Our target is ClpS, the adapter protein of the ATP-dependent Clp protease, from Pseudomonadota: MTDERERDWPGSDYLVAPSKPELKQPPKYRVIMLNDDYTPMEFVVEVLEKLFDMGRERATRTMLQVHTEGSALCGIFTYEIAEAKVEQVNSYAQHHGHPLQCTMEQE

Our starting binder is an antibody Fv, numbered sequentially along each chain: VH: QVQLVQSGAEVKKPGSSVKVSCKASGGSISKAAINWVRQAPGQGLEWMGGIFLLLDKINYAQKFQGRVTITADKSTSTAYMELSSLRSEDTAVYYCARSVDWPGGHFTSMGVWGQGTTVTVSS VL: QSVLTQPPSASGTPGQRVTISCSGSSSNIGKEIVNWYQQLPGTAPKLLIYDNDIRPSGVPDRFSGSKSGTSASLAISGLQSEDEADYYCAAWDSSLDAAVFGGGIKLTVL

The two are predicted to dock like this:
Amino acid sequence: MTDERERDWPGSDYLVAPSKPELKQPPKYRVIMLNDDYTPMEFVVEVLEKLFDMGRERATRTMLQVHTEGSALCGIFTYEIAEAKVEQVNSYAQHHGHPLQCTMEQE
Amino acid sequence: QVQLVQSGAEVKKPGSSVKVSCKASGGSISKAAINWVRQAPGQGLEWMGGIFLLLDKINYAQKFQGRVTITADKSTSTAYMELSSLRSEDTAVYYCARSVDWPGGHFTSMGVWGQGTTVTVSS
Amino acid sequence: QSVLTQPPSASGTPGQRVTISCSGSSSNIGKEIVNWYQQLPGTAPKLLIYDNDIRPSGVPDRFSGSKSGTSASLAISGLQSEDEADYYCAAWDSSLDAAVFGGGIKLTVL
């Protein structure tokens, strides 16, 4: 008779309890929108409202910053969310025939 | 330092129109928003509309749509607000206000105000 | 009936802290920045706080703004007699496509 207690097995790690992970804040990433000479200002405002959930006044100010300073911060996120935001912006702009891009950098 | 100087007080009959000017000195209006706000005697502030010259965009409060026209002349740094079909309830002080400058500026963050123009509509 | 709701009056004594509230909705304060204006009797309004919590040059640091959810607050610490005025909150409203003001609150310094 074998007891029903679980042996450690390759598809289940029941007998090796992981040490409790240290709870630290994950590194954060800045999502940066870059200026170009071709993307319409109204499209930039739409992207900021739709993909970054900005209000009209904040989106307009951020667009003006992109236009005048060459780039602007759109938000700060964990790595996976920042990566998804960059992909969403670049794909959305490309789909609509615009060169608008975002990048990301560790904060 | 930017200042806004408005045209003088006016007394109008019902059914007529008034056009208030707002001249900026010490700075340009080309990268700012100019807002129009009125205040009836003993009442609060009421936004009427605004023009953001960089984007060539004009917004009107629904209450005034069809009666108000906002324009601007960049060469003279002057904005105008015209209100037509005047009624006694249009008796108010009319203010123009310029948005806070970039980079802190927003369309309706009104950092500089004119002195006000009293418009009296007699019945 | 203002889109943004403020109590009609408030009072305090010199040296006290007073908090002035402003209630809105998801179409205005919930997603847009909040500005605050001070109006002394017989004068044009003056920008006191913009972008929720930024003081323009020349505004004393005893004035502070904050926002949470669909509500905003203006705090005045070390209350002084010259703070007796009307105070307005303001924001853009995305559903109205317009700026909106609170009804204003008369602050009395006793």

The site is a mostly helical stretch of ClpS, from about Gly55 to Glu69. The light chain sits near the target's Gly55, Arg56 and Glu57, while the heavy-chain loops CDR-H2 and CDR-H3 lie along the helix, reaching its Thr60, Arg61, Met63 and Leu64. The structures here are predicted, and every verdict on binding is computed from them rather than measured. Each design makes one swap in the best binder so far, which I'll call the parent.

We begin with light-chain D97E, in CDR-L3, where the aspartate only grazes the target's Arg56. I'd call D97E neutral for predicted binding, so the parent stays. The glutamate finds no lasting partner on ClpS. It offers the same charge on a longer arm, and at this fringe of the interface that probably matters little.

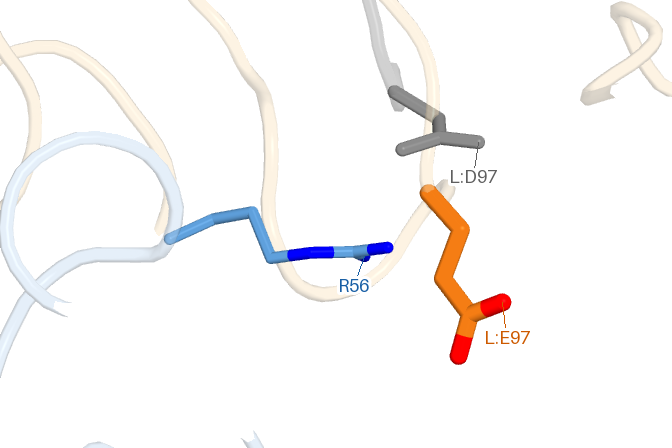
Light-chain D97E beside the target's Arg56, with the old side chain in gray, the new one in orange and the target in blue. Each close-up shows one of several predicted models, with close polar atoms joined by dashes; the text goes by what most predictions agree on, which may be fewer bonds.

In the same loop, take light-chain S94N. The serine has no consistent contact with the target. With S94N, the modelled association with ClpS seems to improve, and this design becomes the parent.

The asparagine rests against the target's Gly55 and hydrogen-bonds to the backbone of its Arg56. Nearby, light-chain Glu32 gains a hydrogen bond to the backbone of the target's Arg58, although light-chain Asp51 loses its salt bridge to the target's Arg61. My reading is that the amide reaches exposed backbone that serine is too short to use.

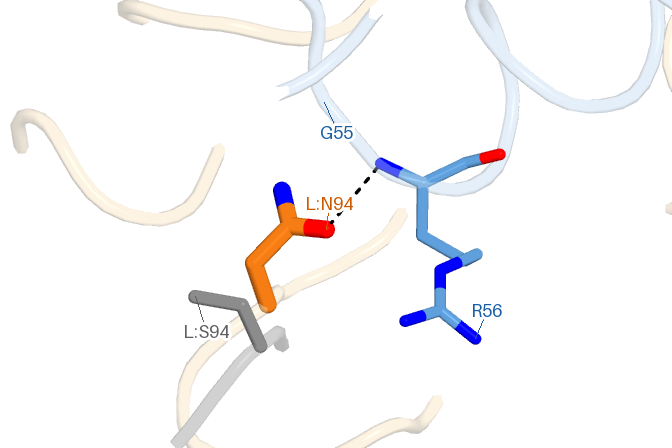
Light-chain S94N with the target's Gly55 and Arg56.

Now to CDR-H3 and heavy-chain T108I. The threonine hydrogen-bonds to the target's Glu57 through both its backbone and its side chain. Once T108I is in place, the binder is predicted to hold the target more loosely, and we keep the threonine. No reliable pose emerges, so I can't describe new contacts. Isoleucine is branched like threonine but has no hydroxyl, which plausibly makes it a poorer neighbour for a carboxylate.

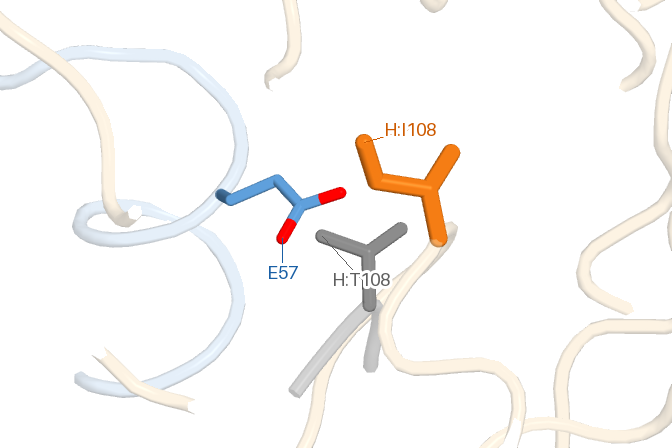
Heavy-chain T108I with the target's Glu57.

Next door is heavy-chain F107H. The phenylalanine lies against the target's Glu57 and Thr60, and its backbone hydrogen-bonds to that glutamate. By the model's reckoning, the F107H variant is a far weaker binder than the parent. The complex is too uncertain to inspect. Histidine keeps a flat ring, but a smaller and more polar one, which may cover this part of the helix less well.

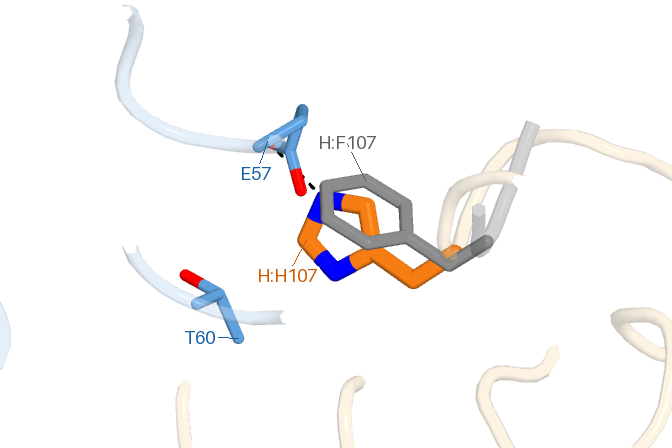
Heavy-chain F107H with the target's Glu57 and Thr60.

Over in CDR-H2, we have heavy-chain K57R. The lysine sits close to another positive charge, the target's Arg56. Going by the prediction, K57R appears to boost binding greatly, and it joins S94N in the parent.

The like charge is still nearby, but the new arginine forms a salt bridge with the target's Glu42 and a hydrogen bond with its Thr60. Heavy-chain Leu55 also settles against the target's Met41 and Met63, while heavy-chain Leu54 leaves the target's Leu64. Since the swap preserves charge, the gain likely comes from the reach and shape of the guanidinium group, which can engage several partners at once.

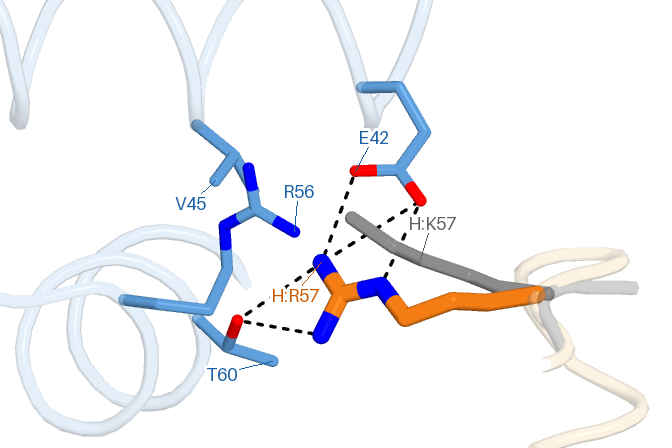
Heavy-chain K57R, with the old binder laid onto the new pose, among the target's Glu42, Val45, Arg56 and Thr60.

Consider light-chain I33D, in CDR-L1, where the isoleucine just brushes the target's Glu57. Carrying I33D, the binder is expected to bind worse than the parent. The aspartate does make a salt bridge with the target's Arg58, but packing is lost elsewhere, on the target's Asp53, Arg56 and Gln65. Perhaps the new ion pair cannot repay the cost of taking a charge out of water so near the target's Glu57.

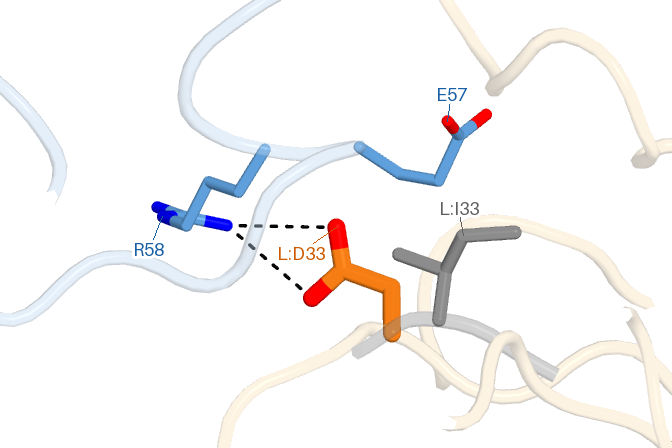
Light-chain I33D with the target's Glu57 and Arg58.

Staying in that loop, we come to light-chain K31Q. The lysine touches Asp53 and Gly55 in a target loop and forms a salt bridge with the aspartate. I'd call K31Q a heavy loser for predicted binding. It is tempting to blame the missing positive charge, but the model gives no dependable pose, so the contacts cannot tell us the cause.

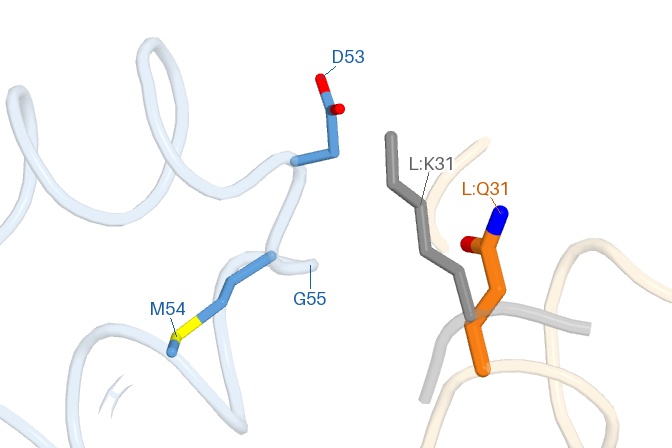
Light-chain K31Q with the target's Asp53, Met54 and Gly55.

What about heavy-chain L55K? This CDR-H2 leucine nestles against the target's Met41 and Met63. With L55K, the computed association seems to deteriorate sharply. The binder cannot be placed with any certainty, but the likely reason is familiar: methionines make a greasy surface, which offers a charged amine little in exchange for its water.

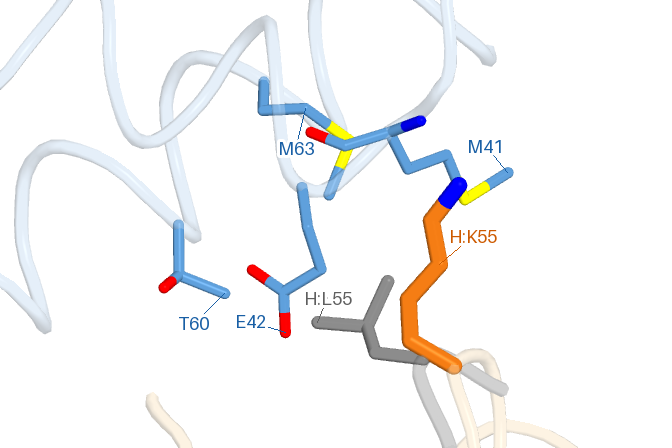
Heavy-chain L55K, laid onto the parent's pose, with the target's Met41, Glu42, Thr60 and Met63.

Back in CDR-L1, light-chain K31R replaces that same lysine, with its salt bridge to the target's Asp53 and its contact with Gly55. Once K31R is made, the modelled binder holds ClpS much more loosely, so the lysine stays.

Yet the arginine keeps the salt bridge and adds hydrogen bonds to the backbone of the target's Asp53 and Met54. These contacts don't explain the result. The bulkier side chain may fit awkwardly, and positive charge alone is evidently not enough.

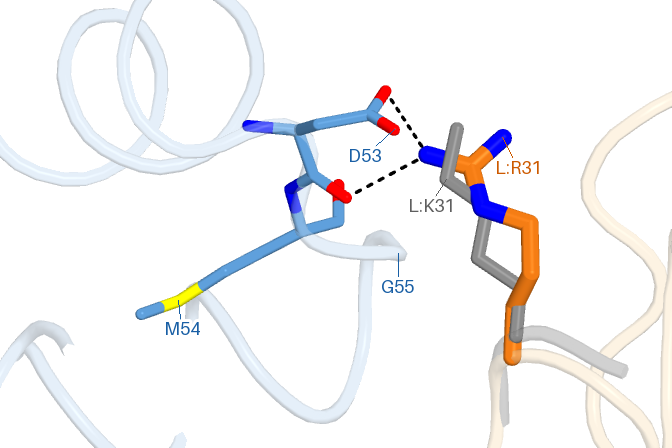
Light-chain K31R with the target's Asp53, Met54 and Gly55.

Now take heavy-chain F107I. In the present parent, the phenylalanine lies across the target's Arg56, Glu57 and Thr60, with its backbone bonded to the glutamate. As the model sees it, the F107I variant is a weaker binder than the parent. Isoleucine keeps the hydrogen bond and the packing at Glu57, but no longer reaches Arg56 or Thr60. That suggests a broad ring supplies something that a compact hydrophobic group cannot.

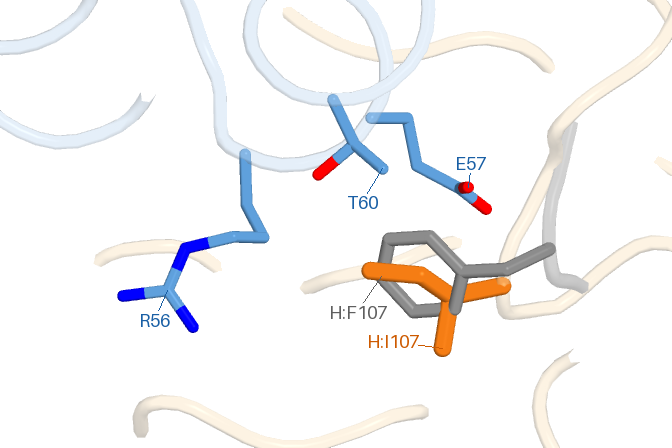
Heavy-chain F107I with the target's Arg56, Glu57 and Thr60.

Heavy-chain L55F returns us to the leucine that rests on the target's Met41 and Met63. In the calculation, L55F appears to compromise binding severely. The phenylalanine leaves the methionines and touches the target's Thr60 instead, and heavy-chain Arg57 loses its hydrogen bond to that threonine. I infer that the ring fits poorly where leucine sits and disturbs its neighbours. Together with L55K, this argues that both shape and nonpolar character matter here.

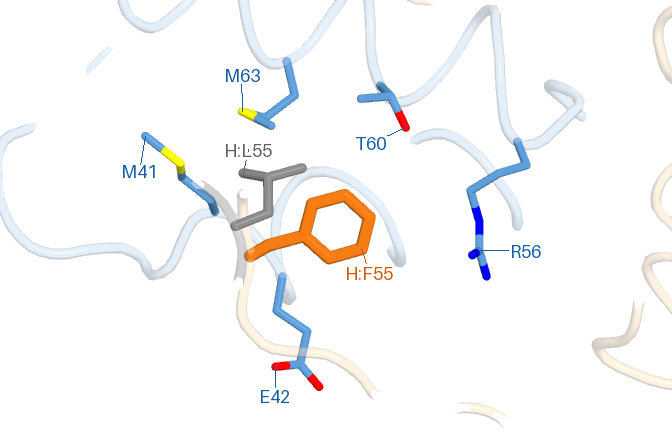
Heavy-chain L55F with the target's Met41, Glu42, Arg56, Thr60 and Met63.

In CDR-H3, heavy-chain H106T replaces a histidine that leans on the target's Glu57 and Arg61. Carrying H106T, the binder is predicted to bind better than the parent, and we take it forward with the earlier S94N and K57R.

Threonine keeps those contacts, adds packing on the target's Thr60 and hydrogen-bonds to its Glu57. The surroundings adjust too: heavy-chain Leu54 meets the target's Met41, and heavy-chain Trp102 trades the target's Gln65 for His67. A small side chain with a hydroxyl probably sits closer to the helix while giving the carboxylate a partner.

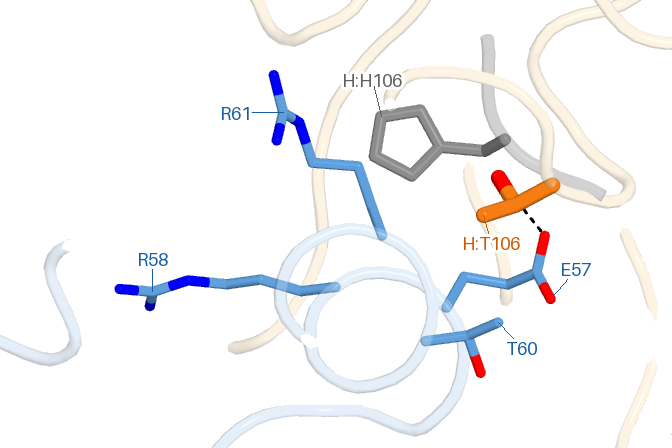
Heavy-chain H106T with the target's Glu57, Arg58, Thr60 and Arg61.

At the same position, heavy-chain T106M exchanges that threonine, which touches the target's Glu57, Thr60 and Arg61, for methionine. I'd call T106M a loser for computed binding. Methionine touches the same target residues but lacks the hydrogen bond to Glu57, and the neighbours' new contacts with Met41 and His67 disappear. Histidine makes no such bond either, which supports the idea that threonine's hydroxyl and small size are what count.

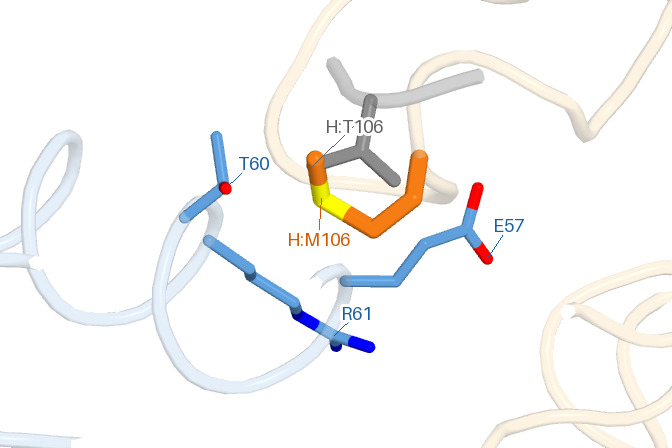
Heavy-chain T106M with the target's Glu57, Thr60 and Arg61.

Next is light-chain K31N. In this parent, the lysine has its salt bridge to the target's Asp53 and a backbone-to-backbone hydrogen bond with its Gly55. With K31N, the predicted association seems to hold, and the parent is unchanged.

Asparagine keeps the backbone bond and gives up the salt bridge, so the charge looks dispensable, at least here. Why glutamine and arginine fare so much worse is unclear. They go into an earlier parent, so the background may matter as well as the side chain.

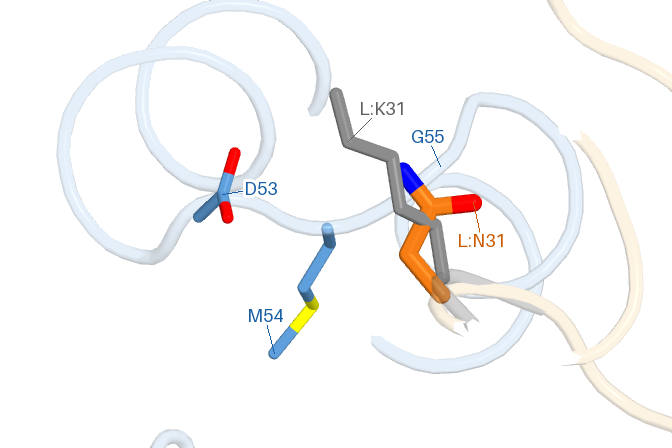
Light-chain K31N with the target's Asp53, Met54 and Gly55.

Heavy-chain F107E replaces the phenylalanine, which now contacts the target's Glu57 through packing and a backbone hydrogen bond. Once F107E is introduced, the binder is expected to grip ClpS more loosely. The new glutamate still touches Glu57, but the backbone bond is gone and negative charges sit side by side. Repulsion probably contributes, though the common thread with histidine and isoleucine is the loss of a large nonpolar ring.

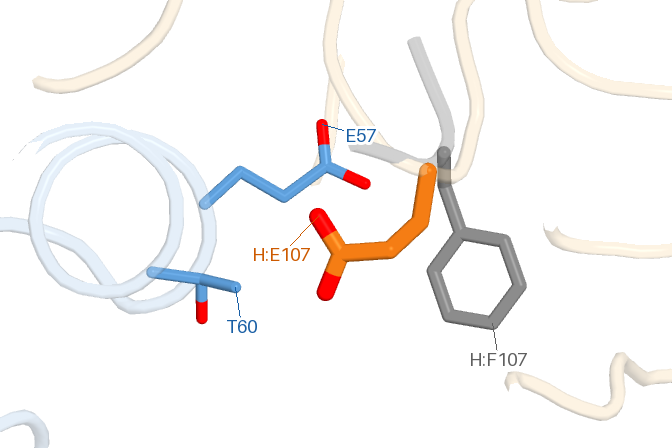
Heavy-chain F107E with the target's Glu57 and Thr60.

In CDR-L3, light-chain W92Q changes a tryptophan that also lies against the target's Glu57. By the model's reckoning, the W92Q variant is a much weaker binder than the parent. Glutamine still touches that glutamate, but heavy-chain contacts with the target's Met41, Arg56 and His67 fall away. The local contact doesn't account for the drop. Possibly the large indole helps set how both chains meet the target.

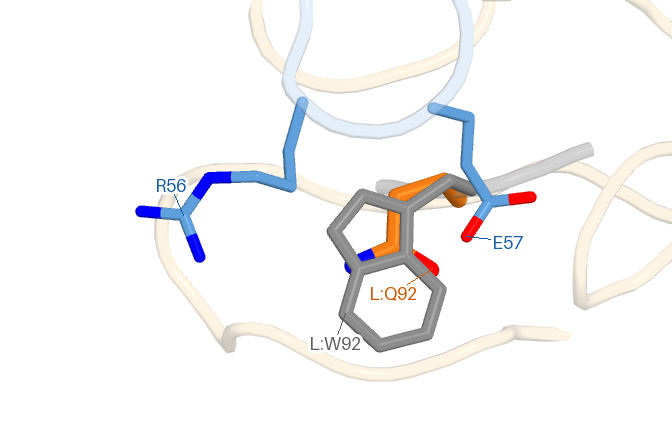
Light-chain W92Q with the target's Arg56 and Glu57.

Turn to heavy-chain P103L, in CDR-H3, where the proline sits against the target's Arg61, Leu64 and Gln65. According to the prediction, P103L appears to compromise binding, and we keep the proline. Leucine holds on to Arg61 alone, despite being larger. Proline restricts the backbone, so it likely shapes the loop to lie along neighbouring turns of the helix.

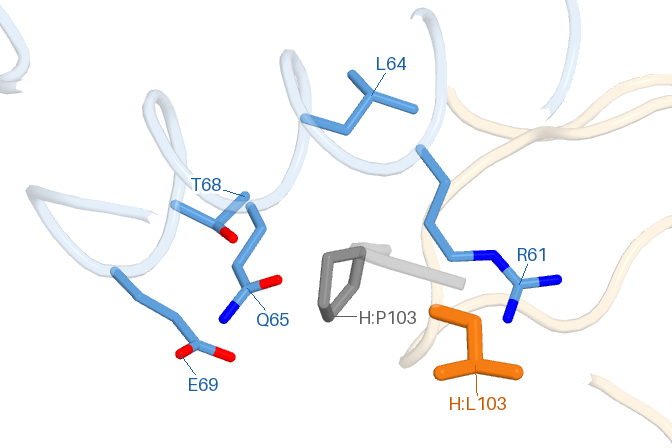
Heavy-chain P103L with the target's Arg61, Leu64, Gln65, Thr68 and Glu69.

The best design overall combines heavy-chain K57R/H106T with light-chain S94N. Its interface is modelled with confidence, and its predicted binding is far better than that of the start. Here is its sequence: VH: QVQLVQSGAEVKKPGSSVKVSCKASGGSISKAAINWVRQAPGQGLEWMGGIFLLLDRINYAQKFQGRVTITADKSTSTAYMELSSLRSEDTAVYYCARSVDWPGGTFTSMGVWGQGTTVTVSS VL: QSVLTQPPSASGTPGQRVTISCSGSSSNIGKEIVNWYQQLPGTAPKLLIYDNDIRPSGVPDRFSGSKSGTSASLAISGLQSEDEADYYCAAWDNSLDAAVFGGGIKLTVL

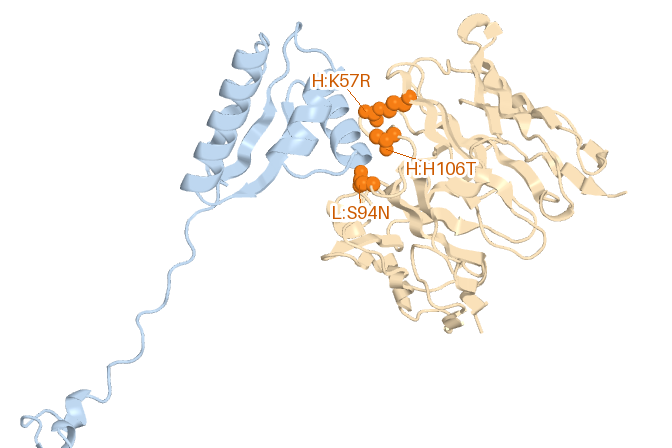
The whole final complex, with ClpS in pale blue, the binder in pale orange and the side chains that differ from the start as orange spheres.

So what does ClpS want from a binder? The predictions favor surrounding its Glu57 with hydrogen-bond donors and aromatic rings. That means a small hydroxyl side chain at heavy-chain 106, phenylalanine at 107 and threonine at 108, with tryptophan at light-chain 92. They also favor polar groups that meet the target's backbone from Gly55 to Arg58, as light-chain Asn94 and Glu32 do, although the latter is never varied. At light-chain 31, lysine or asparagine serves in the final background.

Further along the site, the predictions favor heavy-chain leucine at 55 against the target's Met41 and Met63, heavy-chain arginine at 57 reaching the target's Thr60, and heavy-chain proline at 103 against the helix. They argue against aspartate at light-chain 33 or glutamate at heavy-chain 107, both near the target's Glu57, against lysine or phenylalanine at heavy-chain 55, and against glutamine or arginine at light-chain 31. Throughout these models, a salt bridge is no guarantee of better binding, so judge each side chain by how it fits and by what happens to the contacts around it.